# Fitting a helical minibinder to the loops of an Mth938-like domain

A site built from loops presents aromatic rings, sulfur-containing side chains and exposed hydrogen-bonding groups side by side. A binder must cover the nonpolar surfaces while compensating the polar groups for the water it displaces. Here a 77-residue minibinder faced that problem on an Mth938-like domain-containing protein.

Target: MIEAYSFGKIIVNGQTYYQDIIITPKGVRSNWWRKEGHCLHISDLEDVLLETQPEVLVIGKGSSGMMKVPNEFQKTLKAKNIEVIAENTNKAVQIYNELATKKRVVGAFHLTC

Starting binder: MSKKERLREIKLTIKRSKYRTKDFKEIMAFSRKNYKKAKKDGDKKSAKKYANHMVDSIEYYQFMMKEFANKLKRLLQ

This is the structural model for those sequences.
Amino acid sequence: MIEAYSFGKIIVNGQTYYQDIIITPKGVRSNWWRKEGHCLHISDLEDVLLETQPEVLVIGKGSSGMMKVPNEFQKTLKAKNIEVIAENTNKAVQIYNELATKKRVVGAFHLTC
Amino acid sequence: MSKKERLREIKLTIKRSKYRTKDFKEIMAFSRKNYKKAKKDGDKKSAKKYANHMVDSIEYYQFMMKEFANKLKRLLQ
């Protein structure tokens, strides 16, 4: 499903995106904006999580992991029975592609640092 | 496109450009900090990585600003 990733660029099902994205079973949501660009809050994903109710949330933290995923974020999702996998985006893309055929997965990808 | 919709798209494009500028400043600060640390630690591989990040960020910012300018040109016709 994700065909390629490099700094600031991701290709999904033949479409190229130059800004952060969210991928759900229903498709790609482009232009994903966060309240804090490099710190993830529940509110940044709340609507998508409610709509999708995924088993797994895969988070790409950027090519060097600059986007922080606080412990409180992870605790909140665990309490909702959502597994959180947060990795640098190159690895997160690989994990997303492996899991998306097996489980209901949401991928949230930071594309730069 | 209605006049109201056009004005909304212009405002959104400006907001997106401001977001990219803040992101660029944050990446440059992060990359410079980590470059200095890698140099101090003698970690040449990491130093090269963070130097490349600074270059990549400049090129990405230039690309995105050009895209926003092109969109504004279309909306202001």

The binder's first helix lay against target W33, H38, M66 and C113, while its second helix met target residues including F7, Y18, S64 and T112. All structures and effects described here were computed from predicted interfaces, and none was measured. Each mutant was made from, and compared with, the best design so far.

## R16Y and F63L

Together, R16Y and F63L probably cost affinity, according to the prediction. Binder position 16 still rested on target W33 and position 63 on target Y18, while binder Y19 gained contact with target G37. These contacts did not explain the loss, and neither substitution was kept.

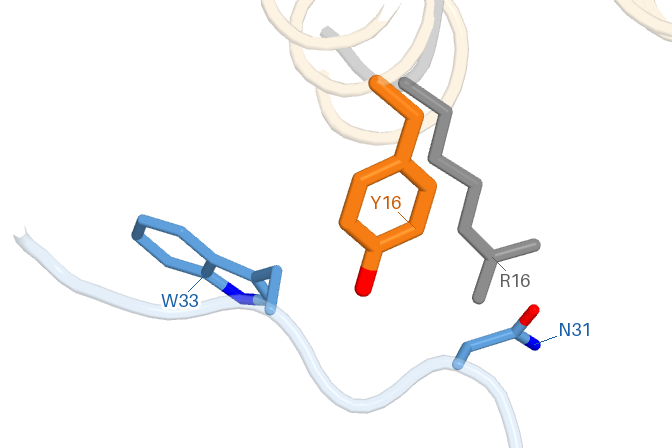
R16Y near target N31 and W33, with the old side chain gray, the new one orange and target residues blue. Only one of the repeated predictions is pictured each time, with dashes for its possible hydrogen bonds; the discussion ignores those that don't recur across predictions.

## D23A

The computed effect of D23A on binding was strongly unfavorable. Binder D23, on the first helix, had formed a hydrogen bond with target H38, which an alanine side chain cannot do. The mutant could not be placed reliably on the target, suggesting that this polar contact helped to position the helix.

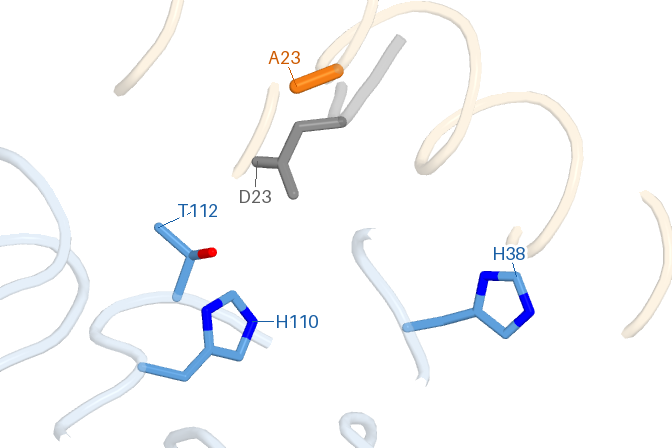
D23A beside target H38, H110 and T112.

## F30L

The F30L mutant was expected to bind far less avidly than the starting design. The first-helix phenylalanine had leaned on target M66, and with leucine no dependable binding arrangement emerged. Aromatic rings associate well with methionine sulfur, and the smaller, branched side chain may have been a poor replacement.

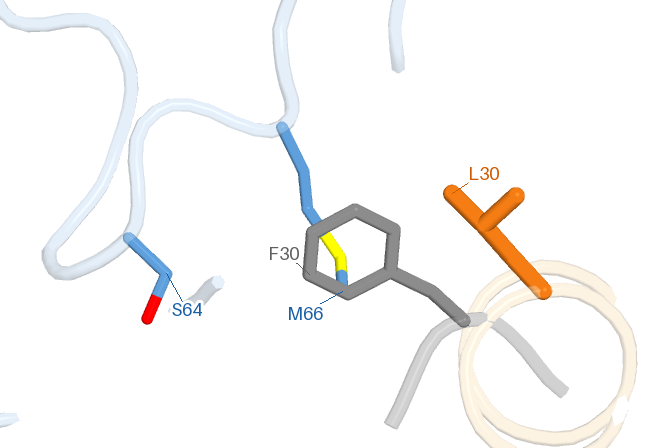
F30L beside target S64 and M66.

## D56A and F63M

With D56A and F63M, the modelled binder appeared to hold the target much less tightly. On the second helix, D56 had touched target F7, and F63 had met target Y18. The mutant's placement was uncertain, and the damage could not be assigned to either substitution alone.

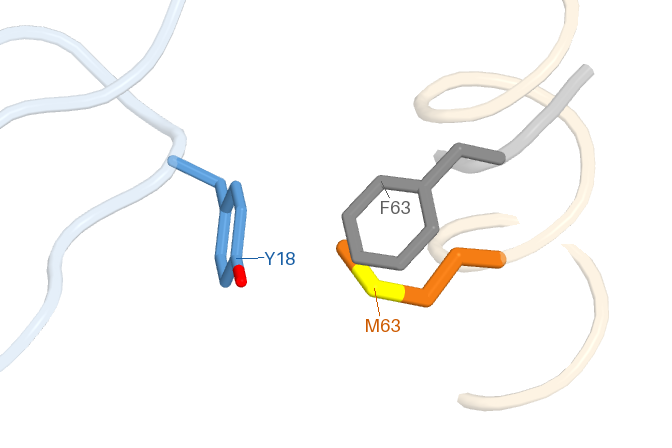
F63M beside target Y18.

## S31L

The prediction for S31L pointed to a loss in affinity. Serine on the first helix had only grazed target C113, whereas leucine settled against it, and binder I27 reached target M66. However, binder K15, E26 and H53 lost their packing against target W33, H38 and C113, respectively. The added bulk may have unsettled the surrounding fit.

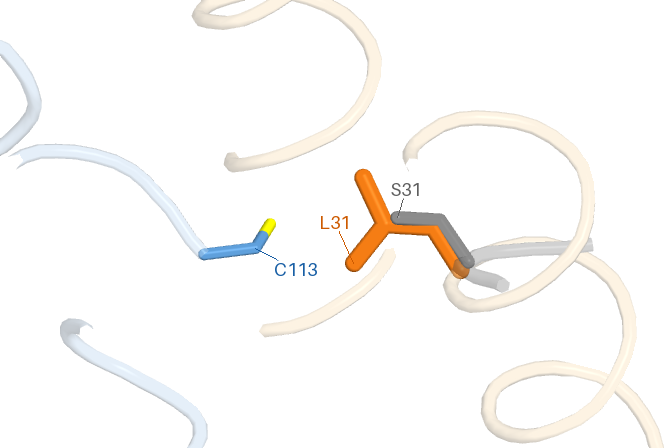
S31L beside target C113.

## Y60R

Y60R had a sharply unfavorable effect on predicted binding. The second-helix tyrosine had covered target G8 and T112 and hydrogen-bonded to the backbone of target Y18. Arginine gave no trustworthy complex. Glycine leaves the backbone accessible to a flat ring, and a flexible, charged side chain probably could not reproduce that fit.

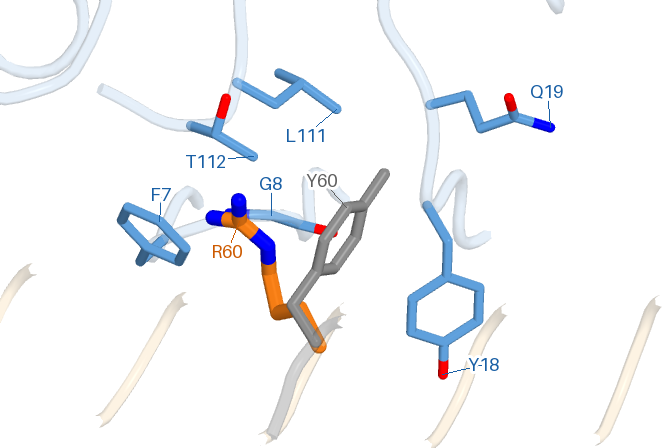
Y60R laid onto the earlier design's pose, near target F7, G8, Y18 and T112.

## H53L

The H53L mutant was predicted to bind more avidly than the starting design. Histidine on the second helix had hydrogen-bonded to target S64 and touched target C113. Leucine gave up the bond but contacted both target F7 and C113, a nonpolar pair that plausibly suited it. Binder Y19 also gained a hydrogen bond to the backbone of target R34, and binder F30 reached target C113. H53L was carried forward.

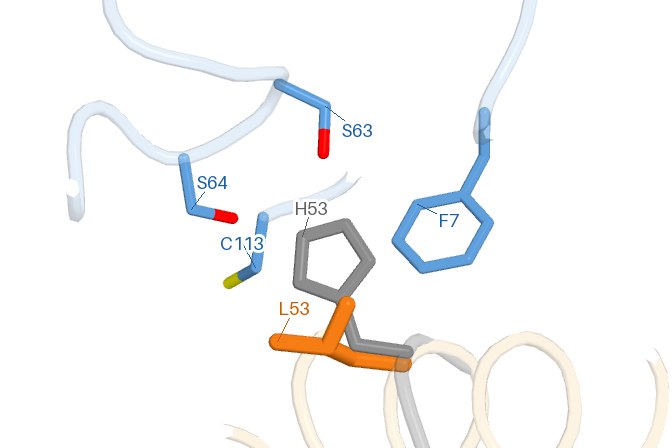
H53L among target F7, S63, S64 and C113.

## I27E

With I27E, the binder appeared to grip more tightly in the model. Isoleucine on the first helix had rested against target C113. Glutamate preserved that contact, lay against target H38, and hydrogen-bonded to target H38 and T112.

Those partners probably repaid the cost of taking a carboxylate out of water. The gain came although binder K15 left target W33 and the new contacts of binder Y19 and F30 disappeared. I27E was retained.

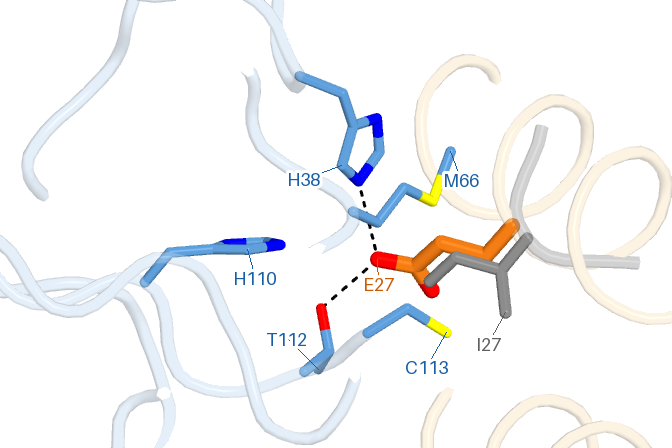
I27E among target H38, M66, H110, T112 and C113.

## F68V

F68V probably made no real difference to computed affinity. The second-helix phenylalanine had only brushed target Q19, and valine found no lasting partner. Binder R20 gained contacts with target Q19 and W33, while binder R16 lost one with target N31. The position seemed peripheral, and F68 stayed.

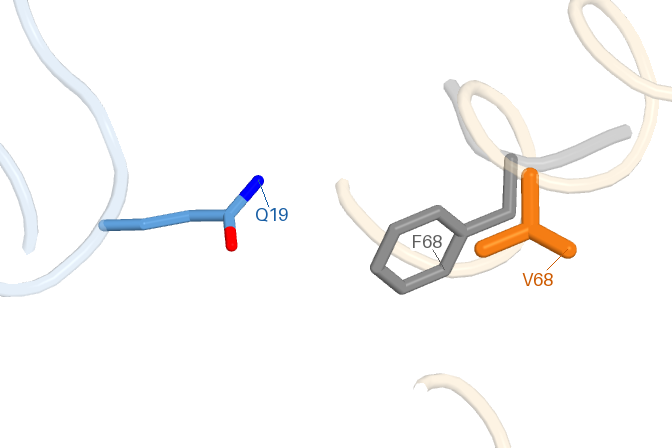
F68V near target Q19.

## E27R

The predicted effect of E27R was severely unfavorable. Glutamate's hydrogen bonds to target H38 and T112 gave way to a complex with no well-defined arrangement. Arginine is longer, positive and a hydrogen-bond donor, so it probably conflicted with a site that suited an acceptor.

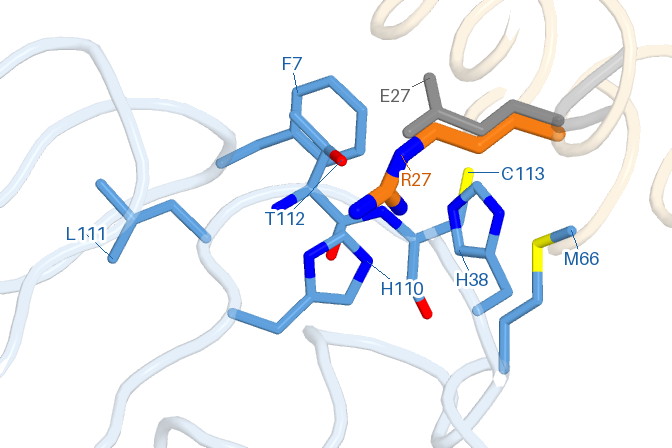
E27R laid onto the earlier design's pose, near target H38, H110, T112 and C113.

## E27L and D56L

The mutant carrying E27L and D56L was expected to bind less avidly than the best design so far. Binder L27 touched target F7 and C113 but lacked glutamate's hydrogen bonds, and binder D23 no longer packed against target H38. Binder L56 met target F7 as aspartate had. The missing bonds offered a plausible explanation, although the paired change left it unproven.

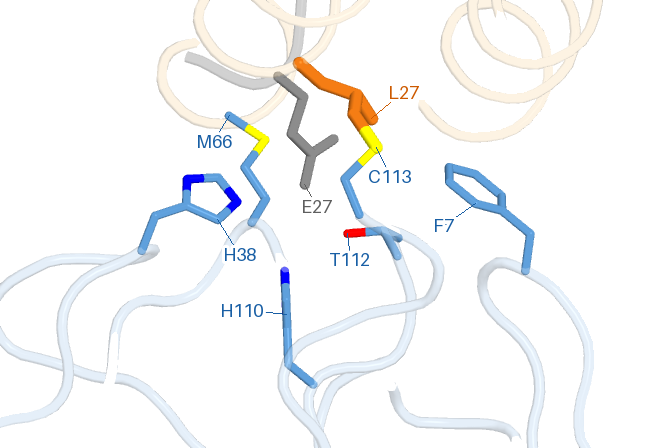
E27L among target F7, H38, T112 and C113.

## Y19R and S57T

With Y19R and S57T, the modelled binder appeared to attach more tightly. Arginine on the first helix kept tyrosine's contact with target W33 and added a hydrogen bond to the backbone of target R34. Its guanidinium group is well suited both to lying against an indole ring and to bonding with a carbonyl.

On the second helix, threonine skimmed target F7 and C113 much as serine had. Elsewhere, binder R16 lost contact with target N31. Both substitutions were carried forward, their separate contributions unresolved.

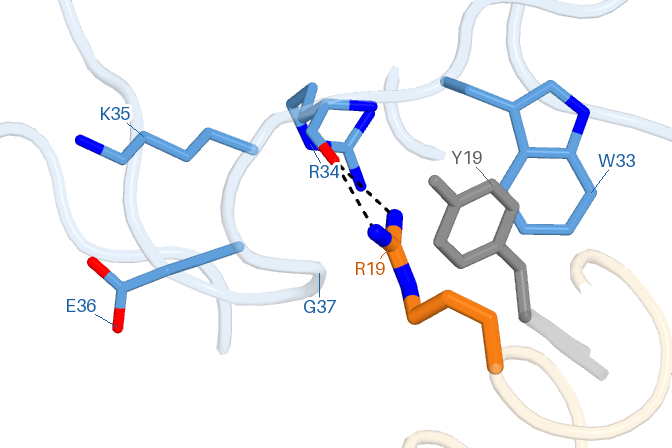
Y19R beside target W33, R34, K35, E36 and G37.

## E27K

E27K was predicted to bring a large loss in affinity. Glutamate had bonded to target H38 and T112 while also touching target M66 and C113, but lysine yielded no credible docking. Its resemblance to the arginine result suggested that positive charge was poorly tolerated here.

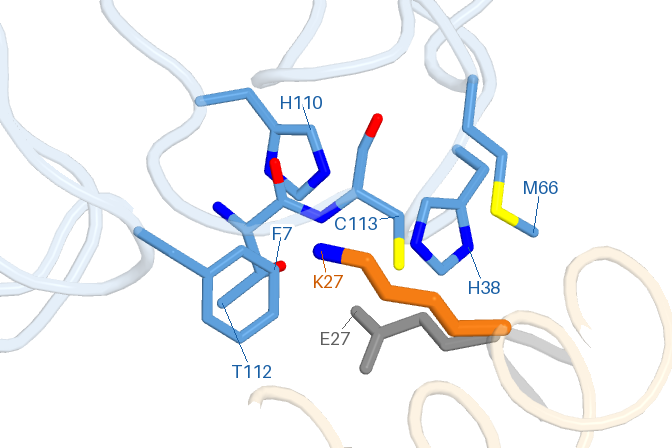
E27K laid onto the earlier design's pose, near target H38, M66, T112 and C113.

## E26D

The computed effect of E26D was essentially null. The shorter first-helix side chain lost its hydrogen bond to target H38 and merely grazed target M66. That bond may have been dispensable because binder E27 also engaged the histidine. E26 remained.

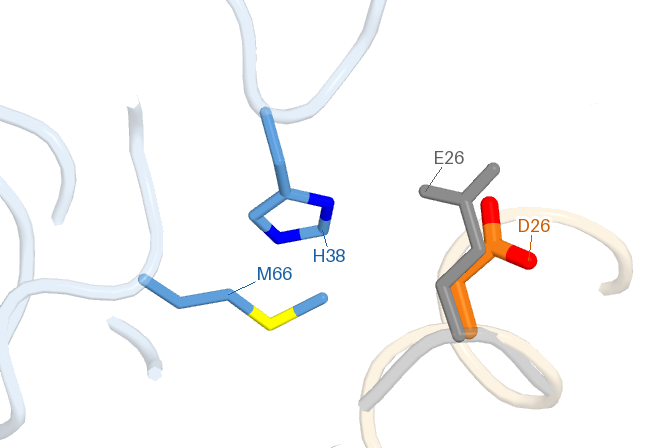
E26D near target H38 and M66.

## R20K and T57S

The mutant with R20K and T57S was expected to bind about as avidly as the best design so far. On the first helix, R20 had lacked a consistent partner, whereas lysine hydrogen-bonded to target Q19 and touched target W33. Binder position 57 remained marginal, and binder M64 lost contact with target Q19. Gains and losses may have cancelled, and neither substitution was adopted.

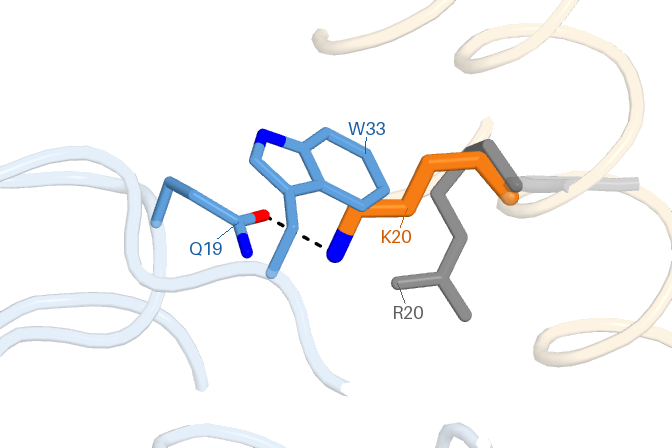
R20K near target Q19 and W33.

## K49T

With K49T, predicted binding appeared about as tight as before. Lysine on the second helix had scarcely reached target S64, and threonine made no persistent contact, so there was apparently little to lose. K49 was kept.

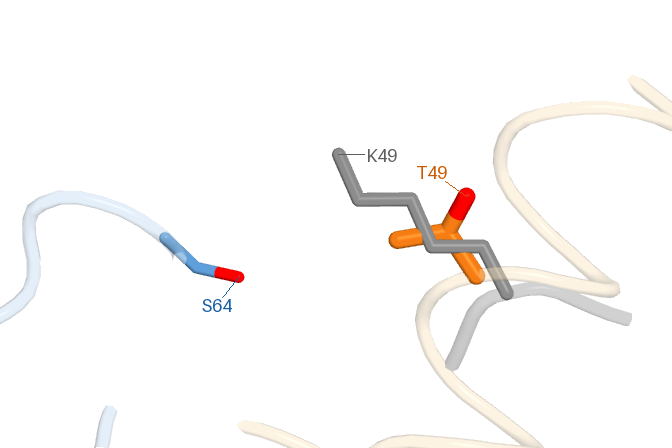
K49T near target S64.

## D56Y

For D56Y, the calculation suggested no real change in affinity. Both aspartate and tyrosine lay against target F7, and the larger ring found no additional partner. The negative charge therefore seemed inessential, although D56 stayed.

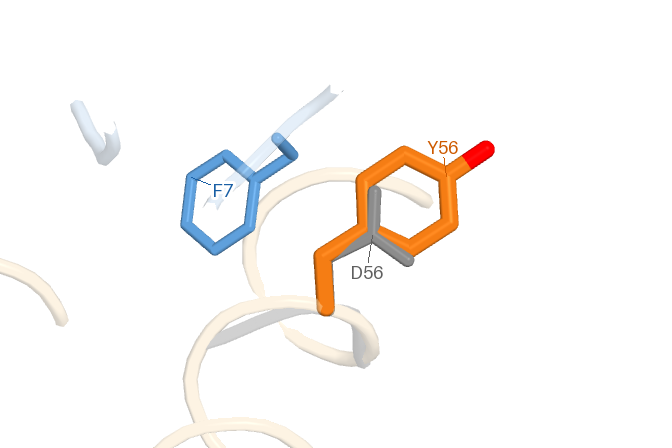
D56Y beside target F7.

## L7E

L7E had no appreciable effect on computed binding. Neither side chain at this first-helix position made sustained contact with the target, which probably explained the tolerance of a new charge. The substitution was not retained.

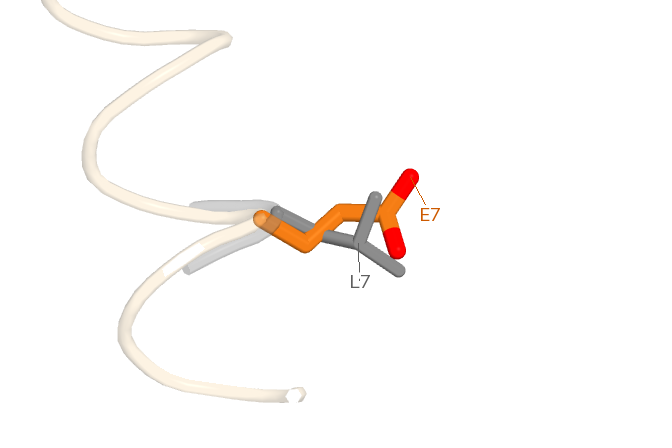
L7E, with no target residue close enough to be drawn.

## The resulting design

The best design overall combined Y19R, I27E, H53L and S57T. It was predicted to bind far better than the starting design, through a confidently modelled interface.

Final binder: MSKKERLREIKLTIKRSKRRTKDFKEEMAFSRKNYKKAKKDGDKKSAKKYANLMVDTIEYYQFMMKEFANKLKRLLQ

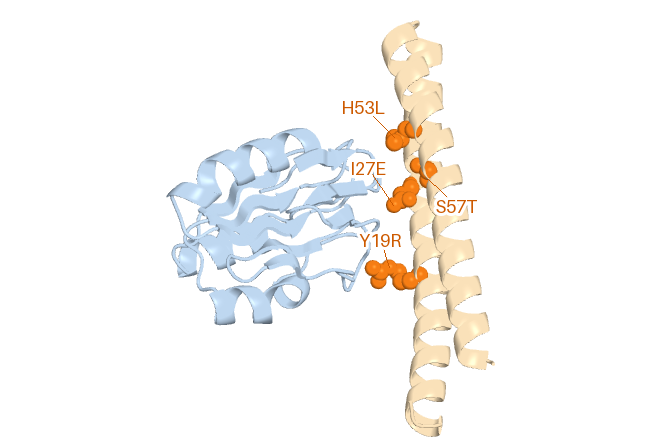
The whole final complex, with the target pale blue, the binder pale orange and side chains that differ from the start as orange spheres.

## What the target asked of a binder

The predictions favored different chemistry at two positions that both touched target C113. Binder position 27 did best with glutamate, bonded to target H38 and T112, whereas position 53 did better with leucine against target F7. Around them, the predictions favored keeping binder D23 beside target H38, the ring of binder F30 on target M66, and binder Y60 across target G8 and T112. Arginine at binder position 19, introduced together with T57, was favored beside target W33 and the backbone of target R34.

Binder positions 7, 26, 49, 56 and 68 tolerated the single substitutions tried. The changes to avoid, by these predictions, were positive charge at 27 or 60, alanine at 23, and leucine at 30 or 31. Both mutants that replaced binder F63 also fared worse, though each carried a second substitution, so keeping that ring against target Y18 was the cautious choice.